The target is a DUF3221 domain-containing protein from Mesobacillus subterraneus.

Target sequence: MALKYIFISLLFLLSGCSDSINAPRTDNPTVKEMLSLNADADLFVAEGYVFSNASHVDWVNEYEYELGEQVGEITKQADTHWEFEDWTASSLPVGTRIYATNAPFYIAIVNGHEIPYIKLVEG

Starting nanobody, numbered sequentially along its chain: QVQLVESGGGLVQAGGSLRLSCAASGSISNAFAAGWYRQAPGKQRELVAAILFAGYTHYADSVKGRFTLSRDNAKNTVYLQMNSLKPEDTAVYYCNVADFREYWGQGTQVTVSS

This is the structural model for those sequences.
């Protein structure tokens, strides 16, 4: 009885694995892979993809994009790959709004600052 | 640690073509971005072309329609096909690859004579 409720509760709160099976069947990088390469990686998961902070990439910072509509909001922060579900971030605060652009990256707005995140999709 | 080695530069007449290659010593399959910058004598380094992980490409206005960037993850190589070359394309061309860090090649000279 208690194990069933814990399992069900984990499924509602930590069922990112179940939701992640709806992600495209691709060779796209995973949260596990990215965190194994850099334990301090600034990532979030959304729409079946991993997004990574691209603030260090010179031309991304210099790109003249137009901010589009809000596509989502960070709802959870986690530091272990198995806790990542849709709209979970490793570093971004809960409540951070995420915006699309006319460029191939999203923008997180943190304290008025626009931070670029690129979708990690194998092309 | 990734090391980048450019090749394919040289002297070419205006209207000619060159293909630059950038060979990486390690895997670039997880690279966020790859591309080429150039620096002419006495000028600041400028972006020429970049490709994002998803295959989205960006070109400087001065090279659009003439240059084509591509990457081959299986060969850990980034290419820049340069067609219809002009004297103003004369520069040292630097390969750039970025994952959580940025990596730069040593550069390859391209000289376009009139």
């Amino acid at each position: 009885m208690a194990l069933k409720y814990i399992f069900i509760s984990l499924l509602f709160l930590l069922s990112g694995c179940s939701d992640s099976i709806n992600a495209p069947r691709t060779d796209n990088p995973t949260v596990k892979e990215m965190l194994s390469l850099n334990a301090d990686a600034d990532l979030f998961v959304a729409e079946g993809y991993v997004f990574s902070n691209a603030s260090h990439v010179d031309w991304v910072n210099e790109y003249e994009y137009e901010l589009g509509e809000q596509v989502g909001e960070i709802t959870k922060q986690a530091d272990t790959h198995w806790e990542f579900e849709d709209w979970t971030a490793s570093s971004l605060p809960v409540g951070t709004r995420i915006y699309a652009t006319n460029a191939p990256f999203y923008i997180a707005i943190v304290n008025g600052h626009e931070i670029p995140y690129i979708k990690l999709v194998e092309g | 640690q990734v090391q980048l080695v450019e090749s394919g530069g040289g002297l070419v007449q205006a209207g000619g073509s060159l293909r630059l290659s950038c060979a990486a010593s390690g895997s670039i399959s997880n690279a966020f971005a790859a591309g080429w910058y150039r620096q002419a004598p006495g000028k600041q380094r400028e972006l020429v072309a970049a490709i994002l992980f998803a295959g989205y490409t960006h070109y400087a206005d001065s090279v659009k329609g003439r240059f084509t960037l591509s990457r081959d993850n299986a060969k850990n190589t980034v290419y820049l096909q340069m067609n219809s070359l002009k004297p103003e394309d004369t520069a040292v061309y630097y390969c750039n690859v970025a994952d959580f860090r940025e990596y730069w090649g040593q550069g390859t000279q391209v000289t376009v004579s009139s």

Every structure and outcome here is a computed prediction, and nothing has been measured.

## Step 1

A54->Q/Y56->F, both in CDR2, is predicted to stabilize the complex and becomes the baseline. Where alanine only touches target V121, glutamine also hydrogen bonds to the target backbone at P104 and K119. The binder's F56 keeps the tyrosine's contact with target P104 and adds W59 and Y63, an aromatic patch that plausibly suits a ring without a hydroxyl. Either edit could supply the gain.

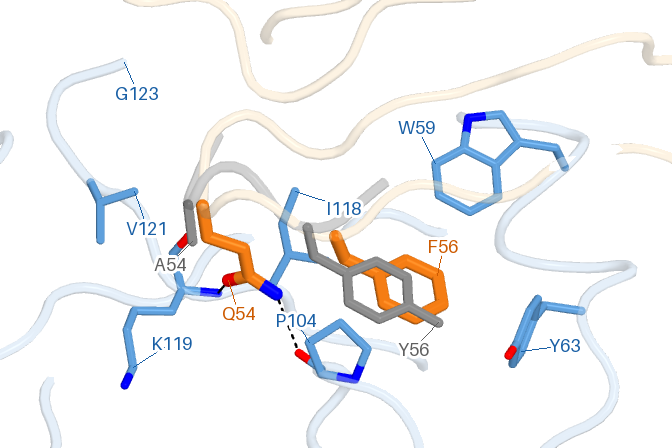
A54->Q/Y56->F near target W59, Y63, P104, K119 and V121, with old side chains gray, new ones orange and target residues blue. Throughout, dashed lines are the polar contacts of just the one model drawn; the text goes by what most predictions agree on, which may be fewer bonds.

## Step 2

With L52->F in CDR2, the modelled interaction gets weaker. Leucine lies against target W59, P104, F105 and I118, and phenylalanine keeps these neighbours while reaching V60. The extra contact does not pay, perhaps because a rigid ring fits this hydrophobic pocket less comfortably.

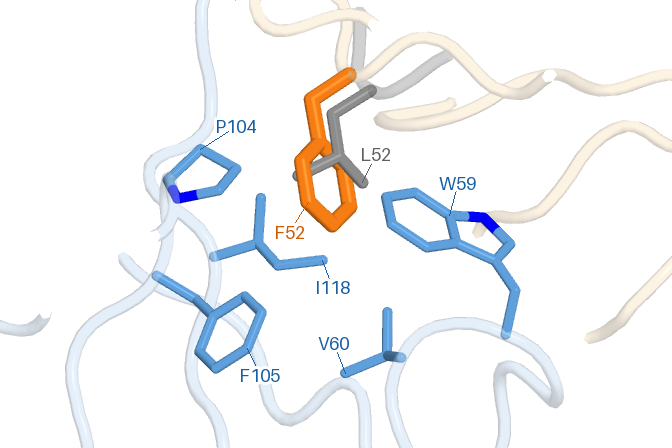
L52->F among target W59, V60, P104, F105 and I118.

## Step 3

L52->F/Q54->A is predicted to destabilize the complex. The ring sits as before, while alanine gives up both hydrogen bonds to the target backbone and binder F56 loses target W59. Since L52->F is unfavorable alone, the value of the glutamine remains unresolved.

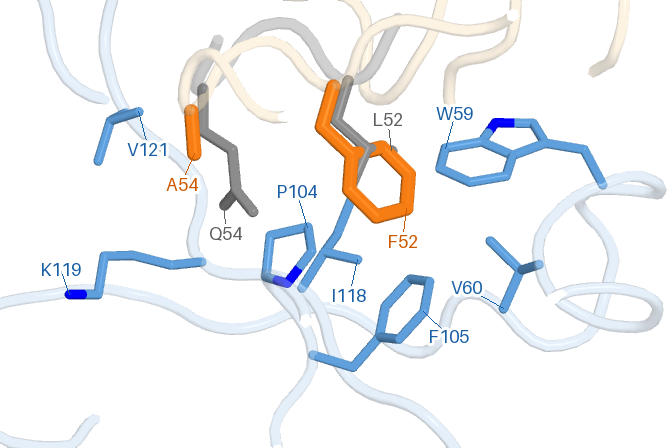
L52->F/Q54->A beside target W59, P104, K119 and V121.

## Step 4

A98->N, in CDR3, weakens the modelled interaction. Alanine only grazes target H56 and V57. Asparagine rests on V57 but gains no hydrogen bond to the target, so it may be burying a polar group without compensation. Binder F53 also loses target G123.

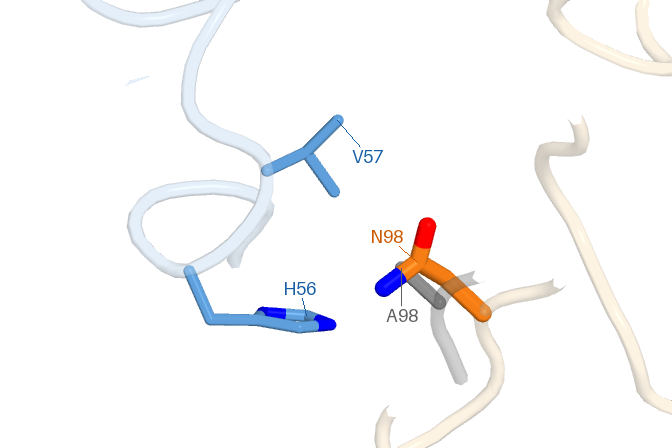
A98->N next to target H56 and V57.

## Step 5

The CDR2 edit I51->W gives a complex predicted to be less stable. Isoleucine hardly reaches target W59, and tryptophan makes no lasting contact at all. The effect is probably indirect, through the shape of the loop: binder F53 changes partners, Q54 leaves target V121, and F56 leaves target Y63.

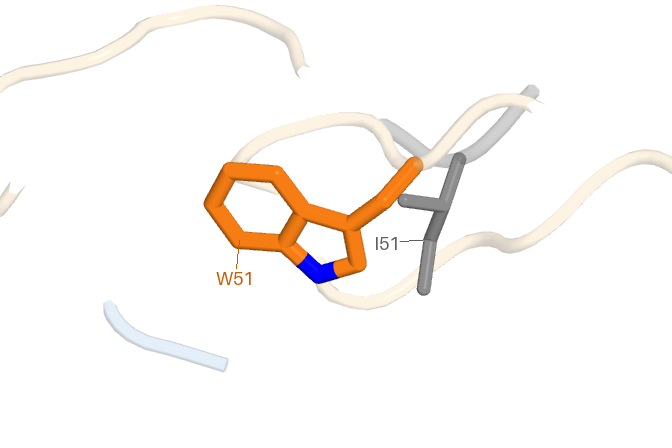
I51->W, with no target residue close enough to be drawn.

## Step 6

F32->L in CDR1 strengthens the modelled interaction and is carried forward. Phenylalanine touches target S52, I118 and L120, whereas leucine here keeps only S52. Meanwhile binder F53 trades target G123 for P29, L120 and V121. The smaller side chain may let the loops settle better, though the same F53 contacts appear in step 5 without a net benefit.

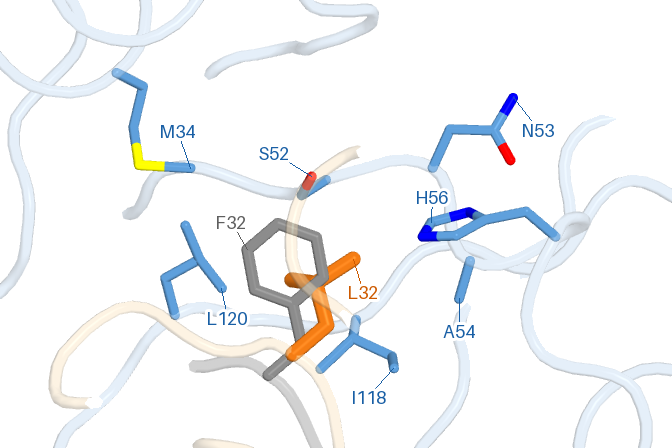
F32->L near target S52, I118 and L120.

## Step 7

Under L52->H/F100->W the modelled interaction gets much weaker. No reliable bound arrangement emerges, so the new contacts cannot be read. In the baseline, L52 occupies its hydrophobic pocket and F100, in CDR3, lies on target M34, L37, N38 and A41. Polarity at the first site, bulk at the second, or both could be responsible.

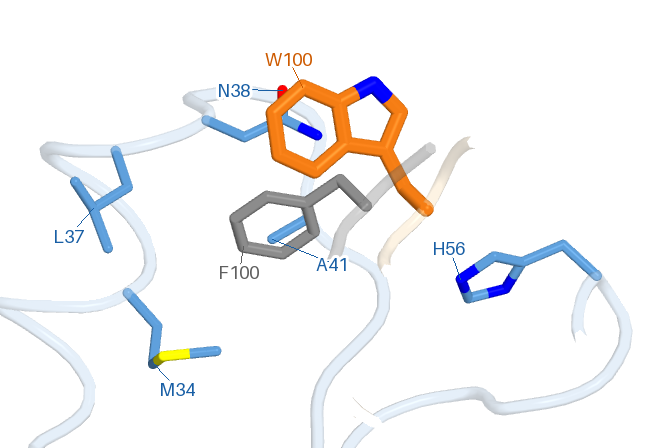
F100->W laid onto the earlier design's pose, beside target M34, L37, N38 and A41.

## Step 8

E102->L, in CDR3, is predicted to destabilize the complex. Both side chains touch target H56, and leucine removes a negative charge close to target D58. That relief is not enough, which suggests that this spot prefers a polar side chain.

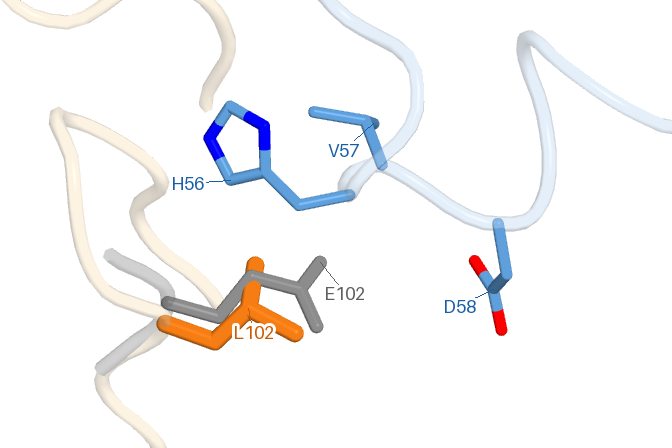
E102->L alongside target H56, V57 and D58.

## Step 9

N30->I/E102->Q is predicted to stabilize the complex, and both edits enter the baseline. In CDR1, asparagine touches only target L37, while isoleucine spreads over the nonpolar side chains of P29, M34 and L37. Binder S29 also reaches L37. Glutamine removes the charge near target D58 and, unlike leucine, hydrogen bonds to the backbone of target H56. Both changes make chemical sense, but their shares cannot be separated.

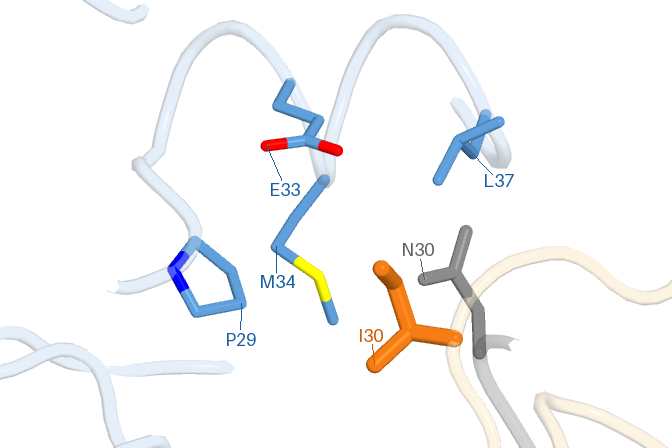
N30->I beside target P29, E33, M34 and L37.

## Step 10

The modelled interaction gets weaker with L32->Y. Leucine touches target S52, whereas tyrosine hydrogen bonds to S52 and the N53 backbone and also presses on H56, I118 and L120. However, binder I30 loses target P29 and M34, and binder S29 loses L37. As with phenylalanine, a ring here seems to gain local contacts at its neighbours' expense.

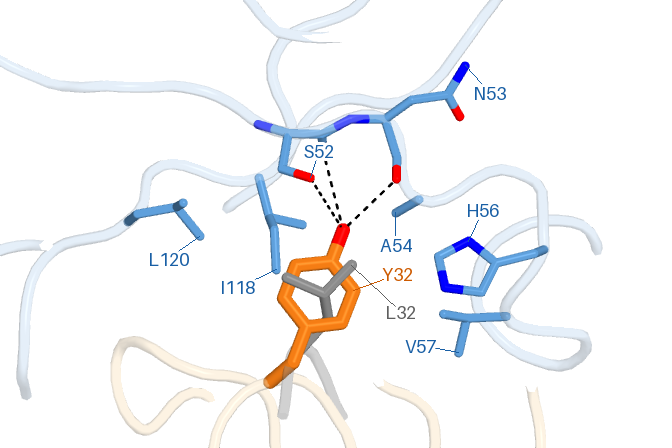
L32->Y among target S52, N53, H56, I118 and L120.

## Step 11

F53->I, in CDR2, makes the modelled interaction stronger and is kept. The ring spans target P29, L120, V121 and E122, but isoleucine holds only L120. The binder shifts on the target, bringing its L32 against target A54 and taking its S29 off L37. The gain may come from this reseating, since the local contacts do not explain it.

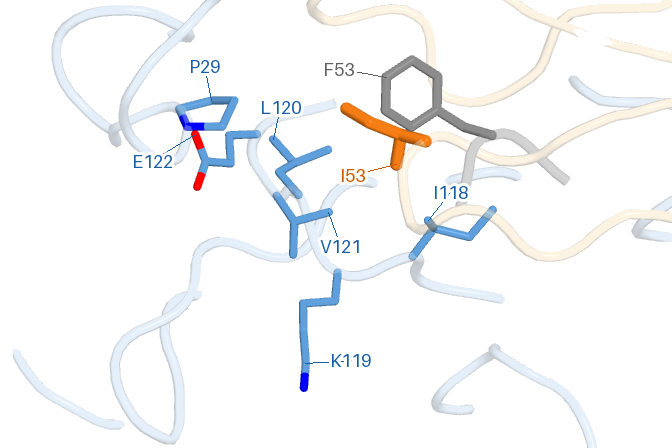
F53->I near target P29, L120, V121 and E122.

## Step 12

H58->K, in CDR2, leaves the predicted stability about the same, and the baseline stands. Lysine rests on target W59 and Y63 as histidine does, presumably through its long aliphatic stem. Binder L52 loses target F105 with no evident net cost.

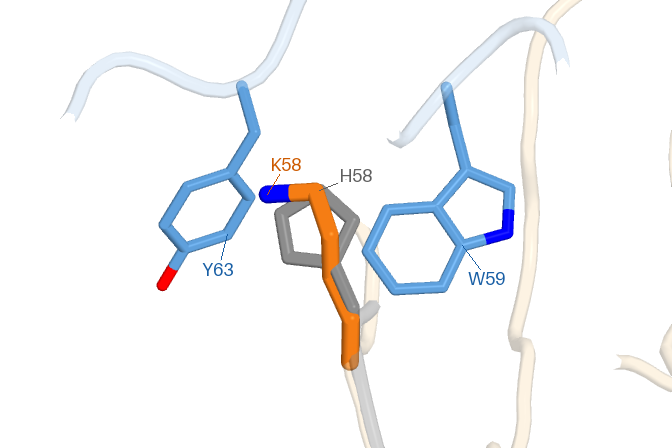
H58->K against target W59 and Y63.

## Step 13

I53->V/F100->Y is predicted to destabilize the complex. Valine keeps target L120 and adds V121, but tyrosine retains only N38 of the four target residues under F100. Binder I30 also loses target M34, and L32 loses target S52. A hydroxyl may be unwelcome on this largely nonpolar patch, though the valine could contribute too.

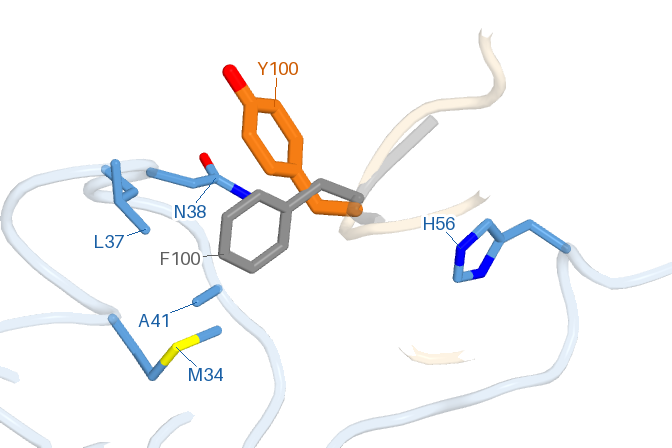
F100->Y near target M34, L37, N38 and A41.

## Step 14

I30->M/L52->W yields a far weaker modelled interaction. Methionine touches target P29 and E33, giving up M34 and L37, and tryptophan loses I118 from the pocket. Binder A33 and Y37 gain target W59, but F56 comes off W59 and Y63, and L32 off S52. An oversized ring disturbing CDR2 would agree with step 2, although neither edit is tested alone.

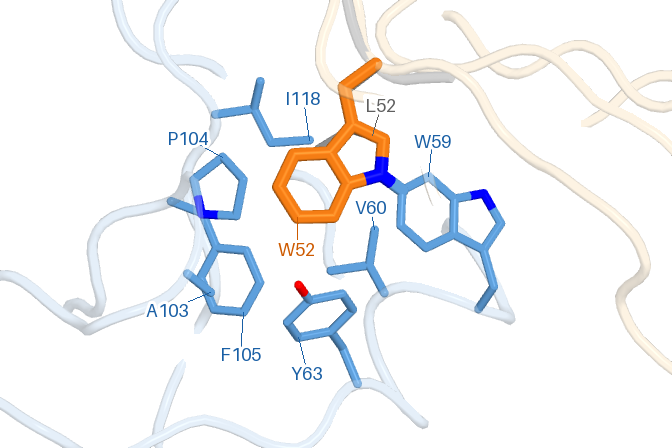
L52->W among target W59, P104, F105 and I118.

## Step 15

F100->I lowers the predicted stability of the complex. Isoleucine keeps target N38 but loses M34, L37 and A41. Hydrophobicity alone appears insufficient, and the reach and flat face of phenylalanine probably matter.

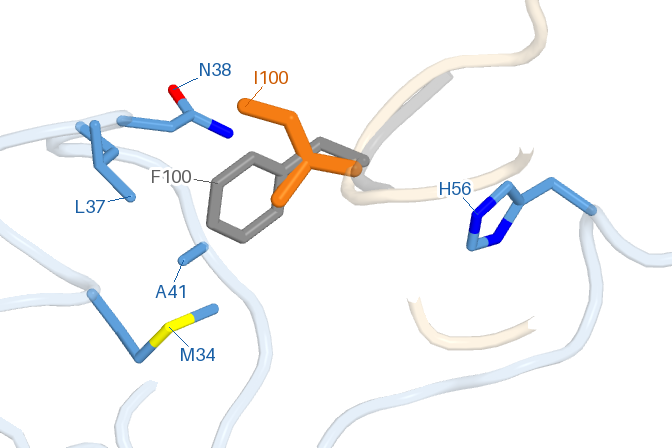
F100->I beside target M34, L37, N38 and A41.

## Step 16

With A31->I/I53->Y, the modelled interaction is essentially unchanged, and neither edit is kept. Position 31 in CDR1 makes no persistent contact with either side chain. Tyrosine extends from target L120 to P29, V121 and E122, hydrogen bonding to the last. Binder L32 loses target S52 and A54, and binder H58 loses W59, which may offset the gains.

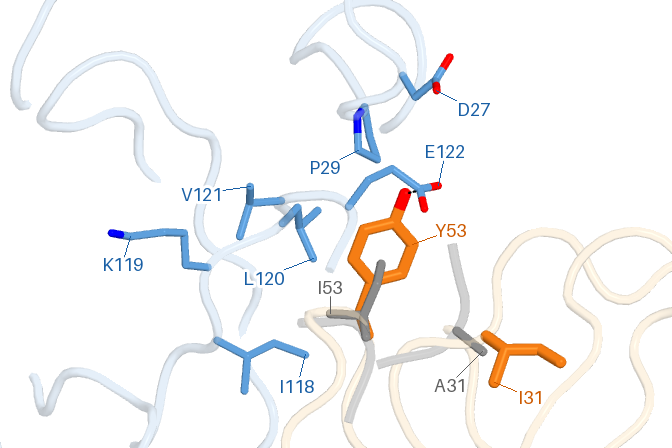
A31->I/I53->Y, with target P29, L120, V121 and E122.

## Step 17

I53->H is predicted to destabilize the complex. Histidine keeps target L120, adds V121 and hydrogen bonds to its backbone, while binder L32 again loses target S52 and A54. Because step 16 tolerates those same losses, the contacts do not fully account for the decline.

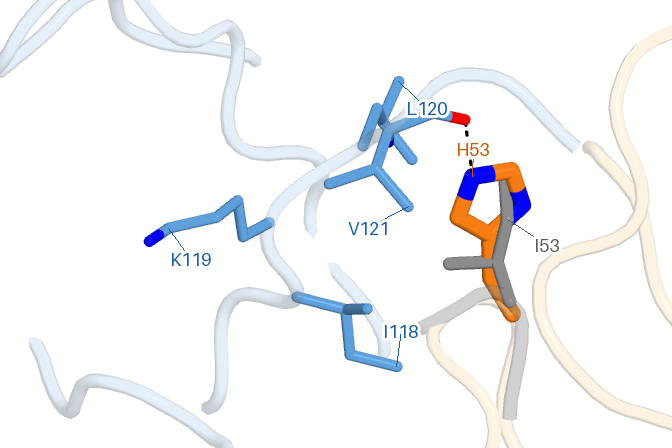
I53->H near target L120 and V121.

## Step 18

G26->P/I53->L makes no appreciable difference to the predicted stability, so the baseline stays. Neither glycine nor proline at this CDR1 position holds on to the target. Leucine keeps target L120, adds P29 and forms a main-chain hydrogen bond with G123. Binder Q54 and Q102 gain hydrogen bonds to target V121 and D58 respectively, while L32 loses target A54. Leucine appears to be a workable substitute, at least in this pairing.

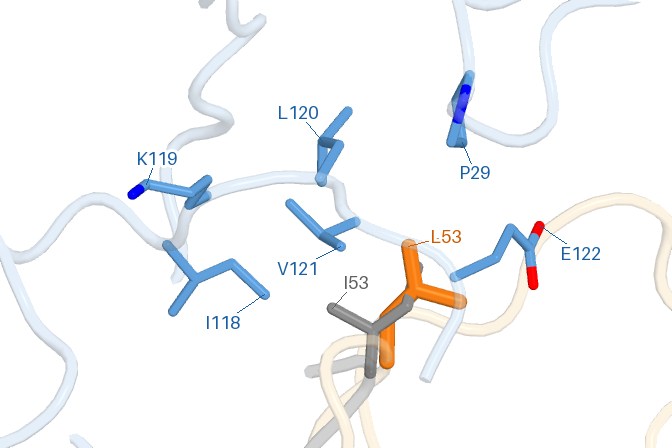
I53->L near target P29, L120 and V121.

## The resulting design

The best design is the baseline from step 11. It carries N30->I/F32->L/F53->I/A54->Q/Y56->F/E102->Q, has a confidently modelled interface, and is predicted to form a far more stable complex than the starting nanobody.

Final sequence: QVQLVESGGGLVQAGGSLRLSCAASGSISIALAAGWYRQAPGKQRELVAAILIQGFTHYADSVKGRFTLSRDNAKNTVYLQMNSLKPEDTAVYYCNVADFRQYWGQGTQVTVSS

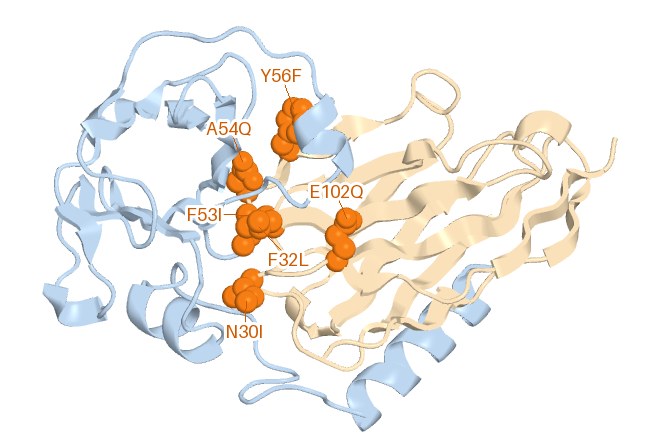
The whole final complex, with the target pale blue, the binder pale orange and side chains that differ from the start as orange spheres.

## What this target wants

The predictions favor close hydrophobic packing on two patches. Around target W59, Y63, P104, F105 and I118, they favor binder L52 and F56, supported by L47, A50 and either histidine or lysine at 58. Around target M34 and L37, they favor binder I30 and F100. Between these patches, leucine at binder position 32 does better than an aromatic ring, and isoleucine at 53, against target L120, is unsurpassed.

The favored polar contacts go to the target backbone: binder Q54 to P104, and binder D99 and Q102 to target H56. Both glutamines, like I30 and F56, arrive in paired edits, so their individual worth is uncertain.

The predictions argue against rings at binder positions 32 and 52, replacing F100, tryptophan at 51, histidine at 53, asparagine at 98 and leucine at 102. Throughout, extra contacts from a single side chain are a poor guide to predicted stability, and its effect on its neighbours deserves equal attention.